# A minibinder against a bacterial GIY-YIG domain protein

A single lysine stands at the middle of this site, on a strand of a bacterial GIY-YIG domain-containing protein, with tryptophans and valines nearby and an aspartate in the adjoining loop. Facing it is a helical minibinder of 93 residues. None of these binders has been made or assayed, so every structure and outcome is a prediction.

Target sequence: MGVNVTISNLNCYCVPLVEADFKDIAAIYIILCVNSDKSWTVIDVGQSGELGERINNHDRIDCWKRKCLNNNIWVCIYPMPTLKYTKENRLKLESELRSKYHNLCGKR

Starting binder: NFPAEDKALAEKLIKEMEKAVADYKSGKLSKEEYSKALKAKAKILLALVEKRPSPEFQNMANQIRLFLYSFENDSLKEAQAFFNSLRKFFRSQ

A model of the two together, with the target as the first chain:
């Protein structure tokens, strides 16, 4: 159960991090810090071929907490099933999205 | 452009949600009645906003969707912060 949110013209499915229980699908993920007035900022963008495993043991969680002091962190996914999209497609989209935002977690 | 009648309806709905907060604080509404009132009114606001393709309206639609998902877990102060954001948005239209 979650929320459909459009981020950079992508229709994403979003849930609070504490409620996240994703299957291991191939996807772009976008991490949001959601404010009390329901405005939000993007604090990270990544990709994974196995999303559930990636989110459950993500090495950037400490960075997300530092960039979101209210701790209202959300995970948004944009599915890119491997029947339709290559890993190169996901990497290219990840790179394009990361270039649109400032002060993201992770290198680049 | 956003029609004046839709703007007036949106401003009315915001006032009604603020009244529901006041009535809940005072004990005139149960938590269930409060939640039902906010949910119903926010759904109407979403319907007014989500039809419009502009980035500003799409972003406000996203904020309303986030509110609908999480508002029962929000403090009344957090709910008022959202109402203030709605009011600012519609005043600018």
């Amino acid at each position: 159960m979650g929320v459909n949110v459009t981020i950079s013209n992508l229709n994403c499915y979003c849930v609070p991090l504490v409620e996240a229980d994703f299957k291991d699908i191939a996807a772009i993920y976008i991490i949001l810090c959601v404010n009390s007035d329901k405005s939000w900022t993007v604090i990270d963008v990544g990709q994974s071929g196995e999303l559930g495993e990636r989110i459950n043991n993500h090495d950037r969680i400490d960075c997300w907490k530092r960039k979101c002091l209210n701790n209202n962190i959300w995970v948004c996914i944009y599915p890119m099933p491997t029947l339709k999209y290559t890993k190169e497609n996901r990497l290219k989209l990840e790179s394009e999205l990361r270039s649109k935002y400032h002060n993201l977690c992770g290198k680049r | 452009n956003f029609p004046a009648e839709d703007k007036a309806l949106a401003e009315k709905l915001i006032k009604e949600m603020e009244k529901a907060v006041a009535d809940y604080k005072s004990g005139k509404l149960s938590k269930e009645e409060y939640s039902k009132a906010l949910k119903a009114k926010a759904k109407i606001l979403l319907a007014l906003v989500e039809k419009r393709p502009s980035p500003e309206f799409q972003n406000m639609a996203n904020q309303i969707r986030l509110f609908l998902y999480s508002f029962e877990n929000d403090s009344l102060k957090e709910a008022q912060a959202f109402f203030n954001s709605l009011r600012k948005f519609f005043r600018s239209q």

The lysine is the target's Lys38. The binder's helix 3 runs past it and on to the target's N-terminus, while helix 4 lies against the target's Ser36 and Asp37. Each candidate is built on the best design so far, the incumbent, and compared with it.

## Around the target's Lys38

The first candidate is Ser70→Asp, at a helix 3 serine that hydrogen-bonds to the target's Lys38. Think of it as a predicted downgrade to binding, and the starting design stays. The aspartate does form a salt bridge with Lys38, but the binder's Leu66 loses touch with that lysine and its Tyr69 stops resting against the target's Glu19. The new charge pair may cost more in nearby packing than it returns.

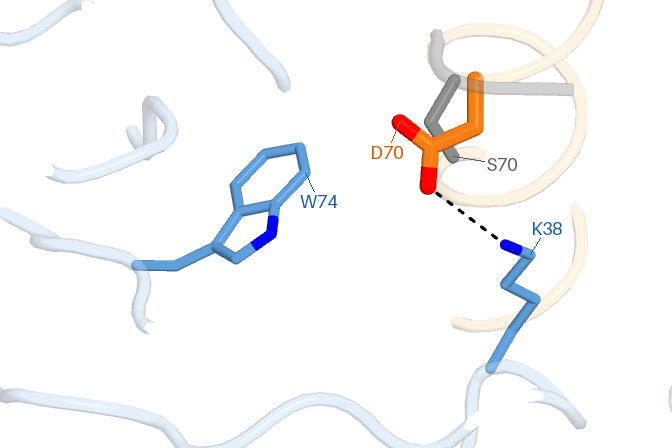
Ser70→Asp near the target's Lys38 and Trp74, with the old side chain gray, the new one orange and target residues blue. Throughout, dashed lines are the polar contacts of just the one model drawn; a bond that most other predictions lack is treated as absent in the text.

Next comes Phe67→Gly + Ser85→Ile. Phe67, in helix 3, lies against the target's Lys38, and Ser85, in helix 4, against its Asp37. In the modelled complex this is a strongly affinity-reducing change, and it is dropped. No reliable binding position emerges. Glycine removes a ring and tends to loosen helices, while isoleucine puts greasy bulk beside a carboxylate; either could be responsible.

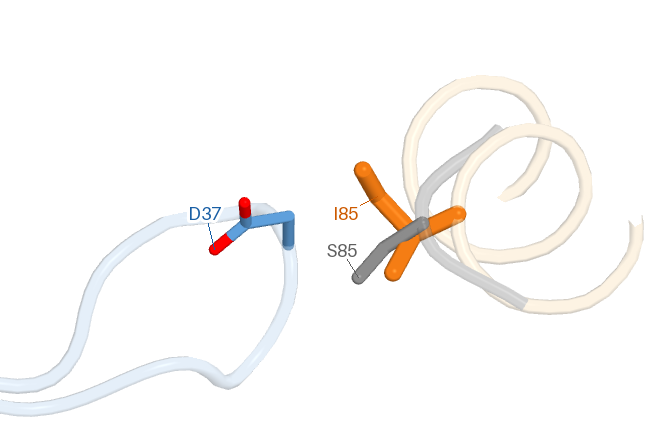
Ser85→Ile beside the target's Asp37.

Arg65→Tyr + Leu66→Ser alters neighbours in helix 3. The arginine only grazes the target's Val3 and Asn4, whereas the leucine nestles among its Val3, Lys38, Trp40 and Trp74. Predicted affinity comes out far behind the incumbent's, and the pair is discarded. The binder's placement becomes uncertain. I suspect the small, polar serine leaves a hydrophobic patch uncovered, though the tyrosine may contribute.

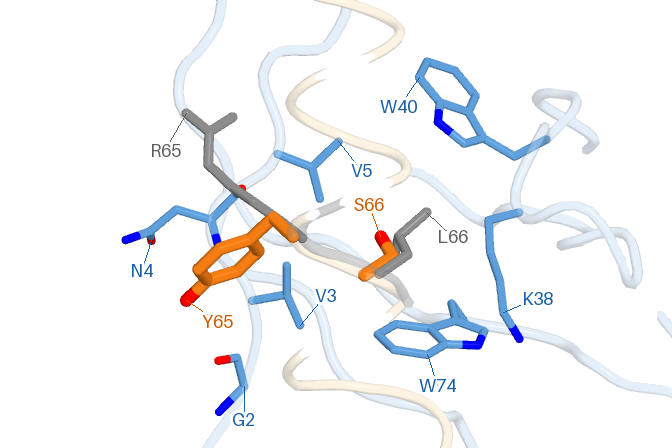
Arg65→Tyr + Leu66→Ser laid onto the earlier design's pose, with target residues including Val3, Lys38, Trp40 and Trp74.

With Asp74→Ile + Phe82→Leu, the swaps reach a loop aspartate that salt-bridges the target's Lys38 and a helix 4 ring that touches its Asp37 and Lys38. Computed affinity falls steeply, so the starting design remains. Again the complex has no trustworthy arrangement. Removing the lysine's charge partner while shrinking its aromatic neighbour is a plausible cause, but the two effects cannot be separated.

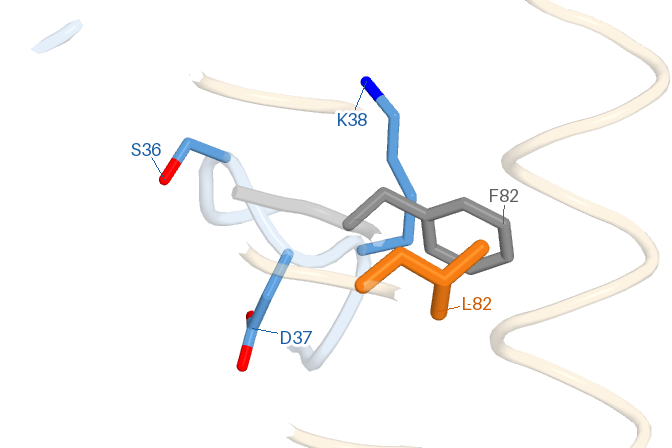
Phe82→Leu near the target's Ser36, Asp37 and Lys38.

## Helix 3 against the target's strands and N-terminus

Leu66→Ile reshapes the side chain lying among the target's Val3, Lys38, Trp40 and Trp74. Think of this one as an upgrade to predicted binding; it becomes the incumbent. Isoleucine keeps the lysine and both tryptophans and trades Val3 for Val5. With size and hydrophobicity unchanged, the gain probably comes from shape, the branch nearer the backbone fitting this patch more snugly.

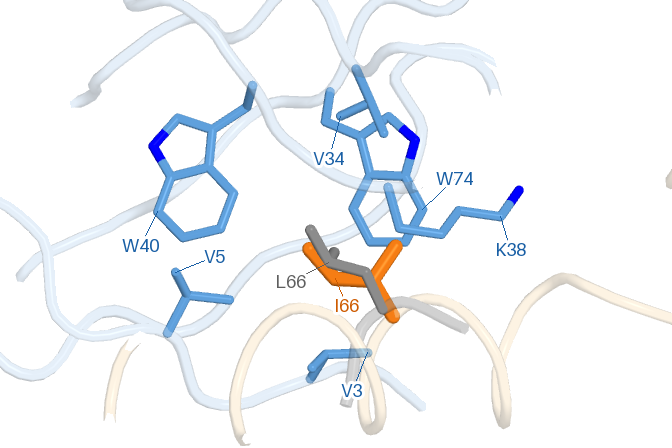
Leu66→Ile amid the target's Val3, Val5, Val34, Lys38, Trp40 and Trp74.

One residue along, Phe67→Met replaces the ring resting on the target's Lys38. For the bound pair, the swap is expected to reduce affinity, and it is not kept. Methionine hardly reaches the lysine. A flat, rigid ring seems to support the lysine's hydrocarbon stem better than a flexible chain does.

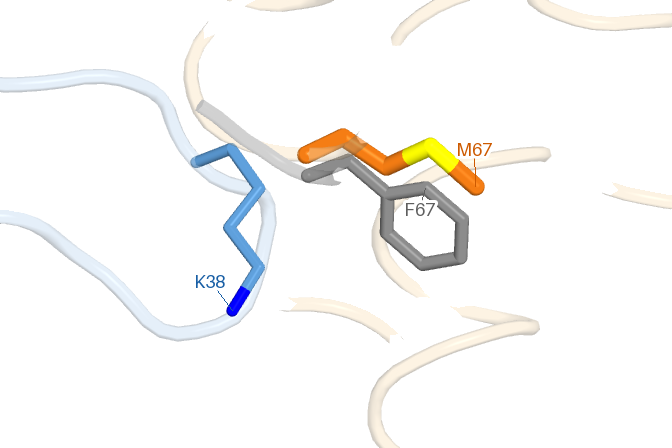
Phe67→Met next to the target's Lys38.

Arg65→Lys + Ser85→Ala changes the arginine that brushes the target's Val3 and Asn4 and the serine against its Asp37. Modelled affinity comes out ahead, and both swaps join Ile66 in the incumbent. Lys65 hydrogen-bonds to the backbone of the target's Asn4, Ala85 still meets Asp37, and the binder's Gln58 now touches the target's Thr6. These contacts might help, as might alanine's liking for helices, but neither swap can be credited alone.

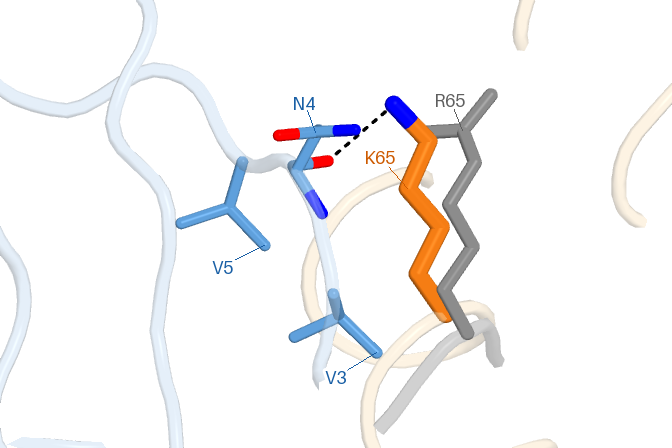
Arg65→Lys alongside the target's Val3, Asn4 and Val5.

Lys65→Asp reverses the charge of the residue now bonded to the backbone of the target's Asn4. Predicted affinity holds steady, and the incumbent keeps its lysine. Aspartate merely skims the target's Val3, and the binder's Asn62 also loses its hydrogen bond to the backbone of the target's Thr6. Apparently neither bond counts for much, which argues against the Asn4 bond as the source of the previous gain.

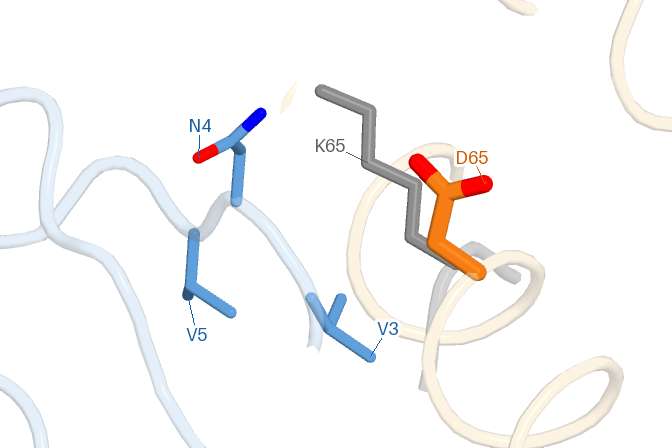
Lys65→Asp by the target's Val3, Asn4 and Val5.

Now consider Tyr69→Lys + Glu78→Thr. The helix 3 tyrosine spreads across the target's Met1, Gly2, Val3, Pro16, Glu19 and Trp74, hydrogen-bonding to Glu19 and the Met1 backbone. Glu78, in helix 4, leans on the target's Ser36. Think of the pair as a large predicted downgrade, and it is set aside. The binder finds no convincing seat. A slender lysine is unlikely to replace the ring's broad surface, although the threonine's share is unknown.

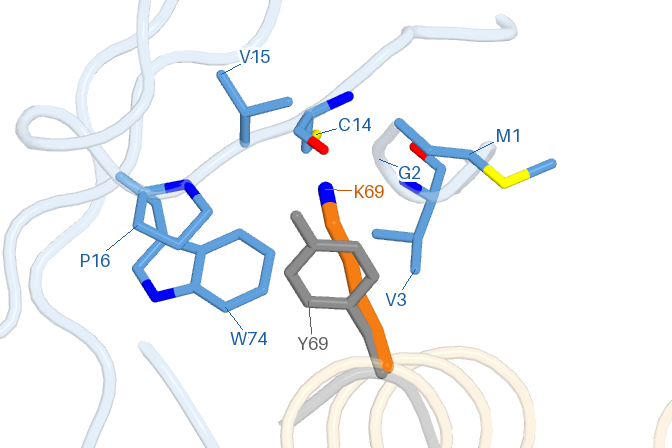
Tyr69→Lys laid onto the earlier design's pose, with target residues including Met1, Gly2, Val3, Pro16 and Trp74.

## The target's Asp37 loop and the binder's helix 2

Phe82→Ala trims away the helix 4 ring that contacts the target's Asp37 and Lys38. In the computed complex it is an affinity-reducing change, so phenylalanine stays. Alanine reaches Asp37 but not Lys38, and the binder's Gln58 parts from the target's Thr6. The ring's value probably lies in covering the side of the lysine.

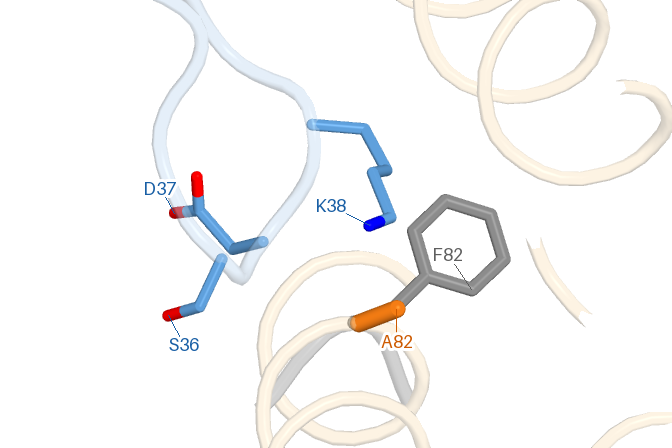
Phe82→Ala facing the target's Ser36, Asp37 and Lys38.

In Leu38→Met + Gln63→Arg, the binder's Leu38 sits in helix 2 with no lasting target contact. Gln63, in helix 3, hydrogen-bonds to the backbone of the target's Asp37 and lies along its Lys38, Ser39 and Trp40. Predicted affinity comes out ahead of the incumbent's, and both swaps are carried forward.

Arginine keeps the backbone bond and adds a salt bridge to Asp37, while giving up Trp40. The binder's Gln58 and Ala85 lose their contacts, and its Met38 makes no steady one. The salt bridge is the natural explanation, though an indirect effect of the methionine cannot be excluded.

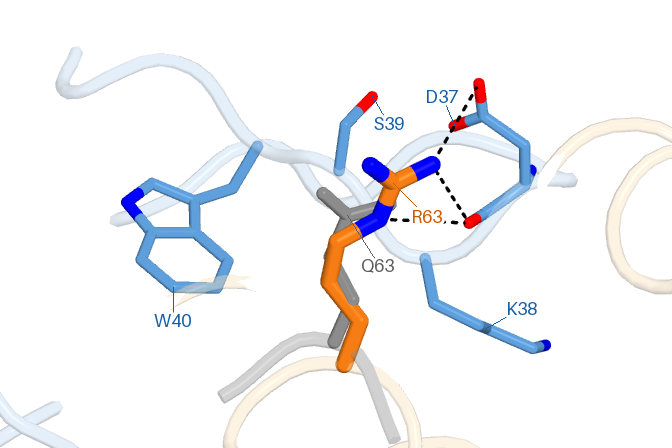
Gln63→Arg with the target's Asp37, Lys38, Ser39 and Trp40.

Lys39→Arg + Leu48→Ile modifies the binder at helix 2 positions that have no consistent contact with the target. Expected affinity holds steady, and the incumbent is unchanged. The new side chains stay clear of the target too, so these conservative swaps presumably have little to act on.

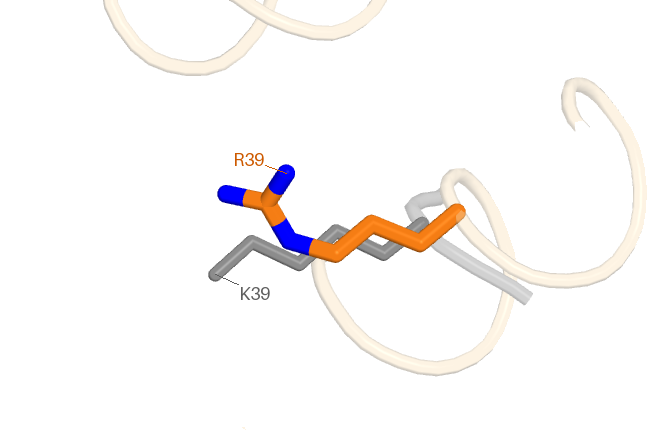
Lys39→Arg in the binder, with no target residue near enough to draw.

## Along helix 3 and its neighbours

Lys65→Leu + Phe67→Gln takes the lysine, which in this incumbent only brushes the target's Val3 and Asn4, together with the ring against the target's Lys38. Think of it as a major downgrade in modelled binding; neither swap is kept. Leu65 settles against Val3 and Gln67 still meets Lys38, but the binder's Tyr69 loses Val3 and its Ser70 loses the bond to Lys38. Since methionine at 67 also fared worse, I suspect the missing ring, though the leucine may be displacing the tyrosine.

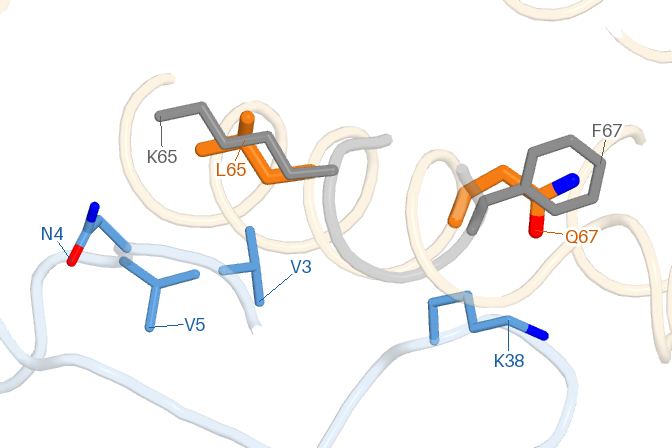
Lys65→Leu + Phe67→Gln opposite the target's Val3, Asn4, Val5 and Lys38.

Ile66→Val + Phe82→Tyr shortens the side chain touching the target's Val5, Lys38, Trp40 and Trp74, and adds a hydroxyl to the ring by its Asp37 and Lys38. For the complex, this is predicted to reduce affinity, and the incumbent stands. Valine no longer reaches Val5 or Trp40, whereas tyrosine keeps the ring's contacts. In helix 4, Ala85 regains the target's Asp37 and Ala81 loses its Ser36. An underfilled patch at 66 is the likelier cause, though the tyrosine is not cleared.

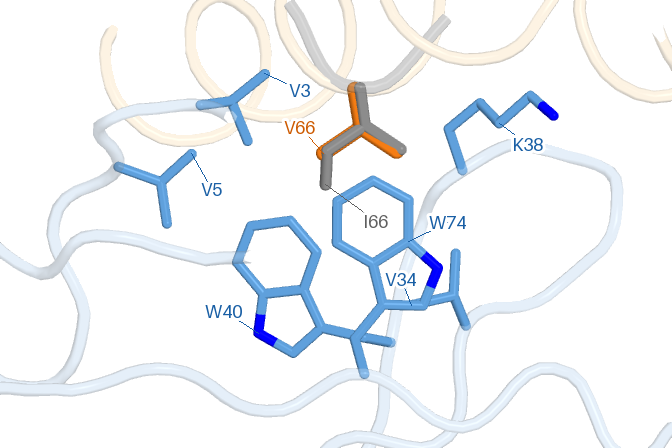
Ile66→Val among the target's Val3, Val5, Val34, Lys38, Trp40 and Trp74.

Ile64→Val shortens a helix 3 residue that makes no regular contact with the target. Computed affinity comes out even, and isoleucine is retained. Valine likewise stays off the target. The binder's Gln58 picks up the target's Thr6 and its Ser70 drops the bond to the target's Lys38, suggesting that these contacts are minor or offset each other.

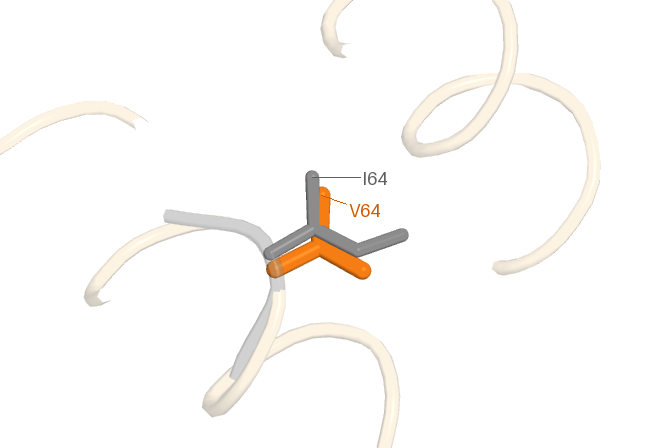
Ile64→Val, with no target residue close enough to be shown.

Arg63→Pro + Tyr69→Glu replaces the arginine that grips the target's Asp37 and the tyrosine that spans its N-terminus, Pro16, Glu19 and Trp74. Predicted affinity falls sharply, and the pair is not adopted. Proline touches only the target's Lys38 and is liable to distort helix 3. Glutamate stays by the N-terminus and Trp74, bonding to the Gly2 backbone, but loses Pro16 and Glu19, whose charge may repel it. The binder's Glu78 also leaves the target's Ser36, and modest gains by its Lys65 and Ala85 evidently do not compensate. Either swap could explain the loss.

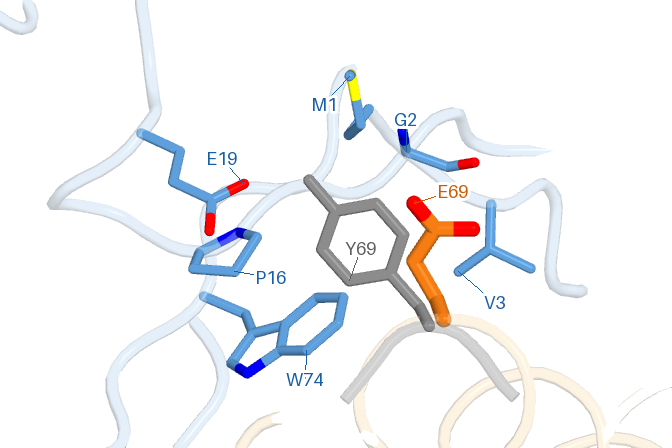
Tyr69→Glu near the target's Met1, Gly2, Val3, Pro16, Glu19 and Trp74.

## The whole interface

The best design carries Leu38→Met + Gln63→Arg + Arg65→Lys + Leu66→Ile + Ser85→Ala. It is predicted to bind far better than the start, with a confidently modelled interface.

Final binder: NFPAEDKALAEKLIKEMEKAVADYKSGKLSKEEYSKAMKAKAKILLALVEKRPSPEFQNMANRIKIFLYSFENDSLKEAQAFFNALRKFFRSQ

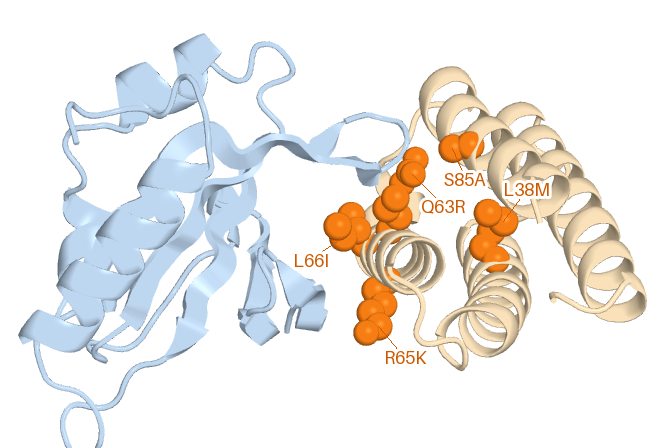
The final complex, target pale blue and binder pale orange, with side chains that differ from the start as orange spheres.

The predictions favor a binder that surrounds the target's Lys38, with phenylalanines at 67 and 82, a neutral serine at 70 and Asp74 as the charge partner. They favor isoleucine at 66, filling the patch by the target's Val5, Trp40 and Trp74, and arginine at 63, pairing with its Asp37. Tyrosine at 69 covers the target's N-terminus and bonds to Glu19. The evidence for binder positions 63, 69 and 74 comes only from paired swaps.

Position 65 accepts either charge, and conservative swaps at 39, 48 and 64 make little predicted difference. The models argue against giving up the rings at 67, 69 or 82, shrinking 66, placing glycine or proline in helix 3, or adding another acid beside the target's Lys38 at binder position 70.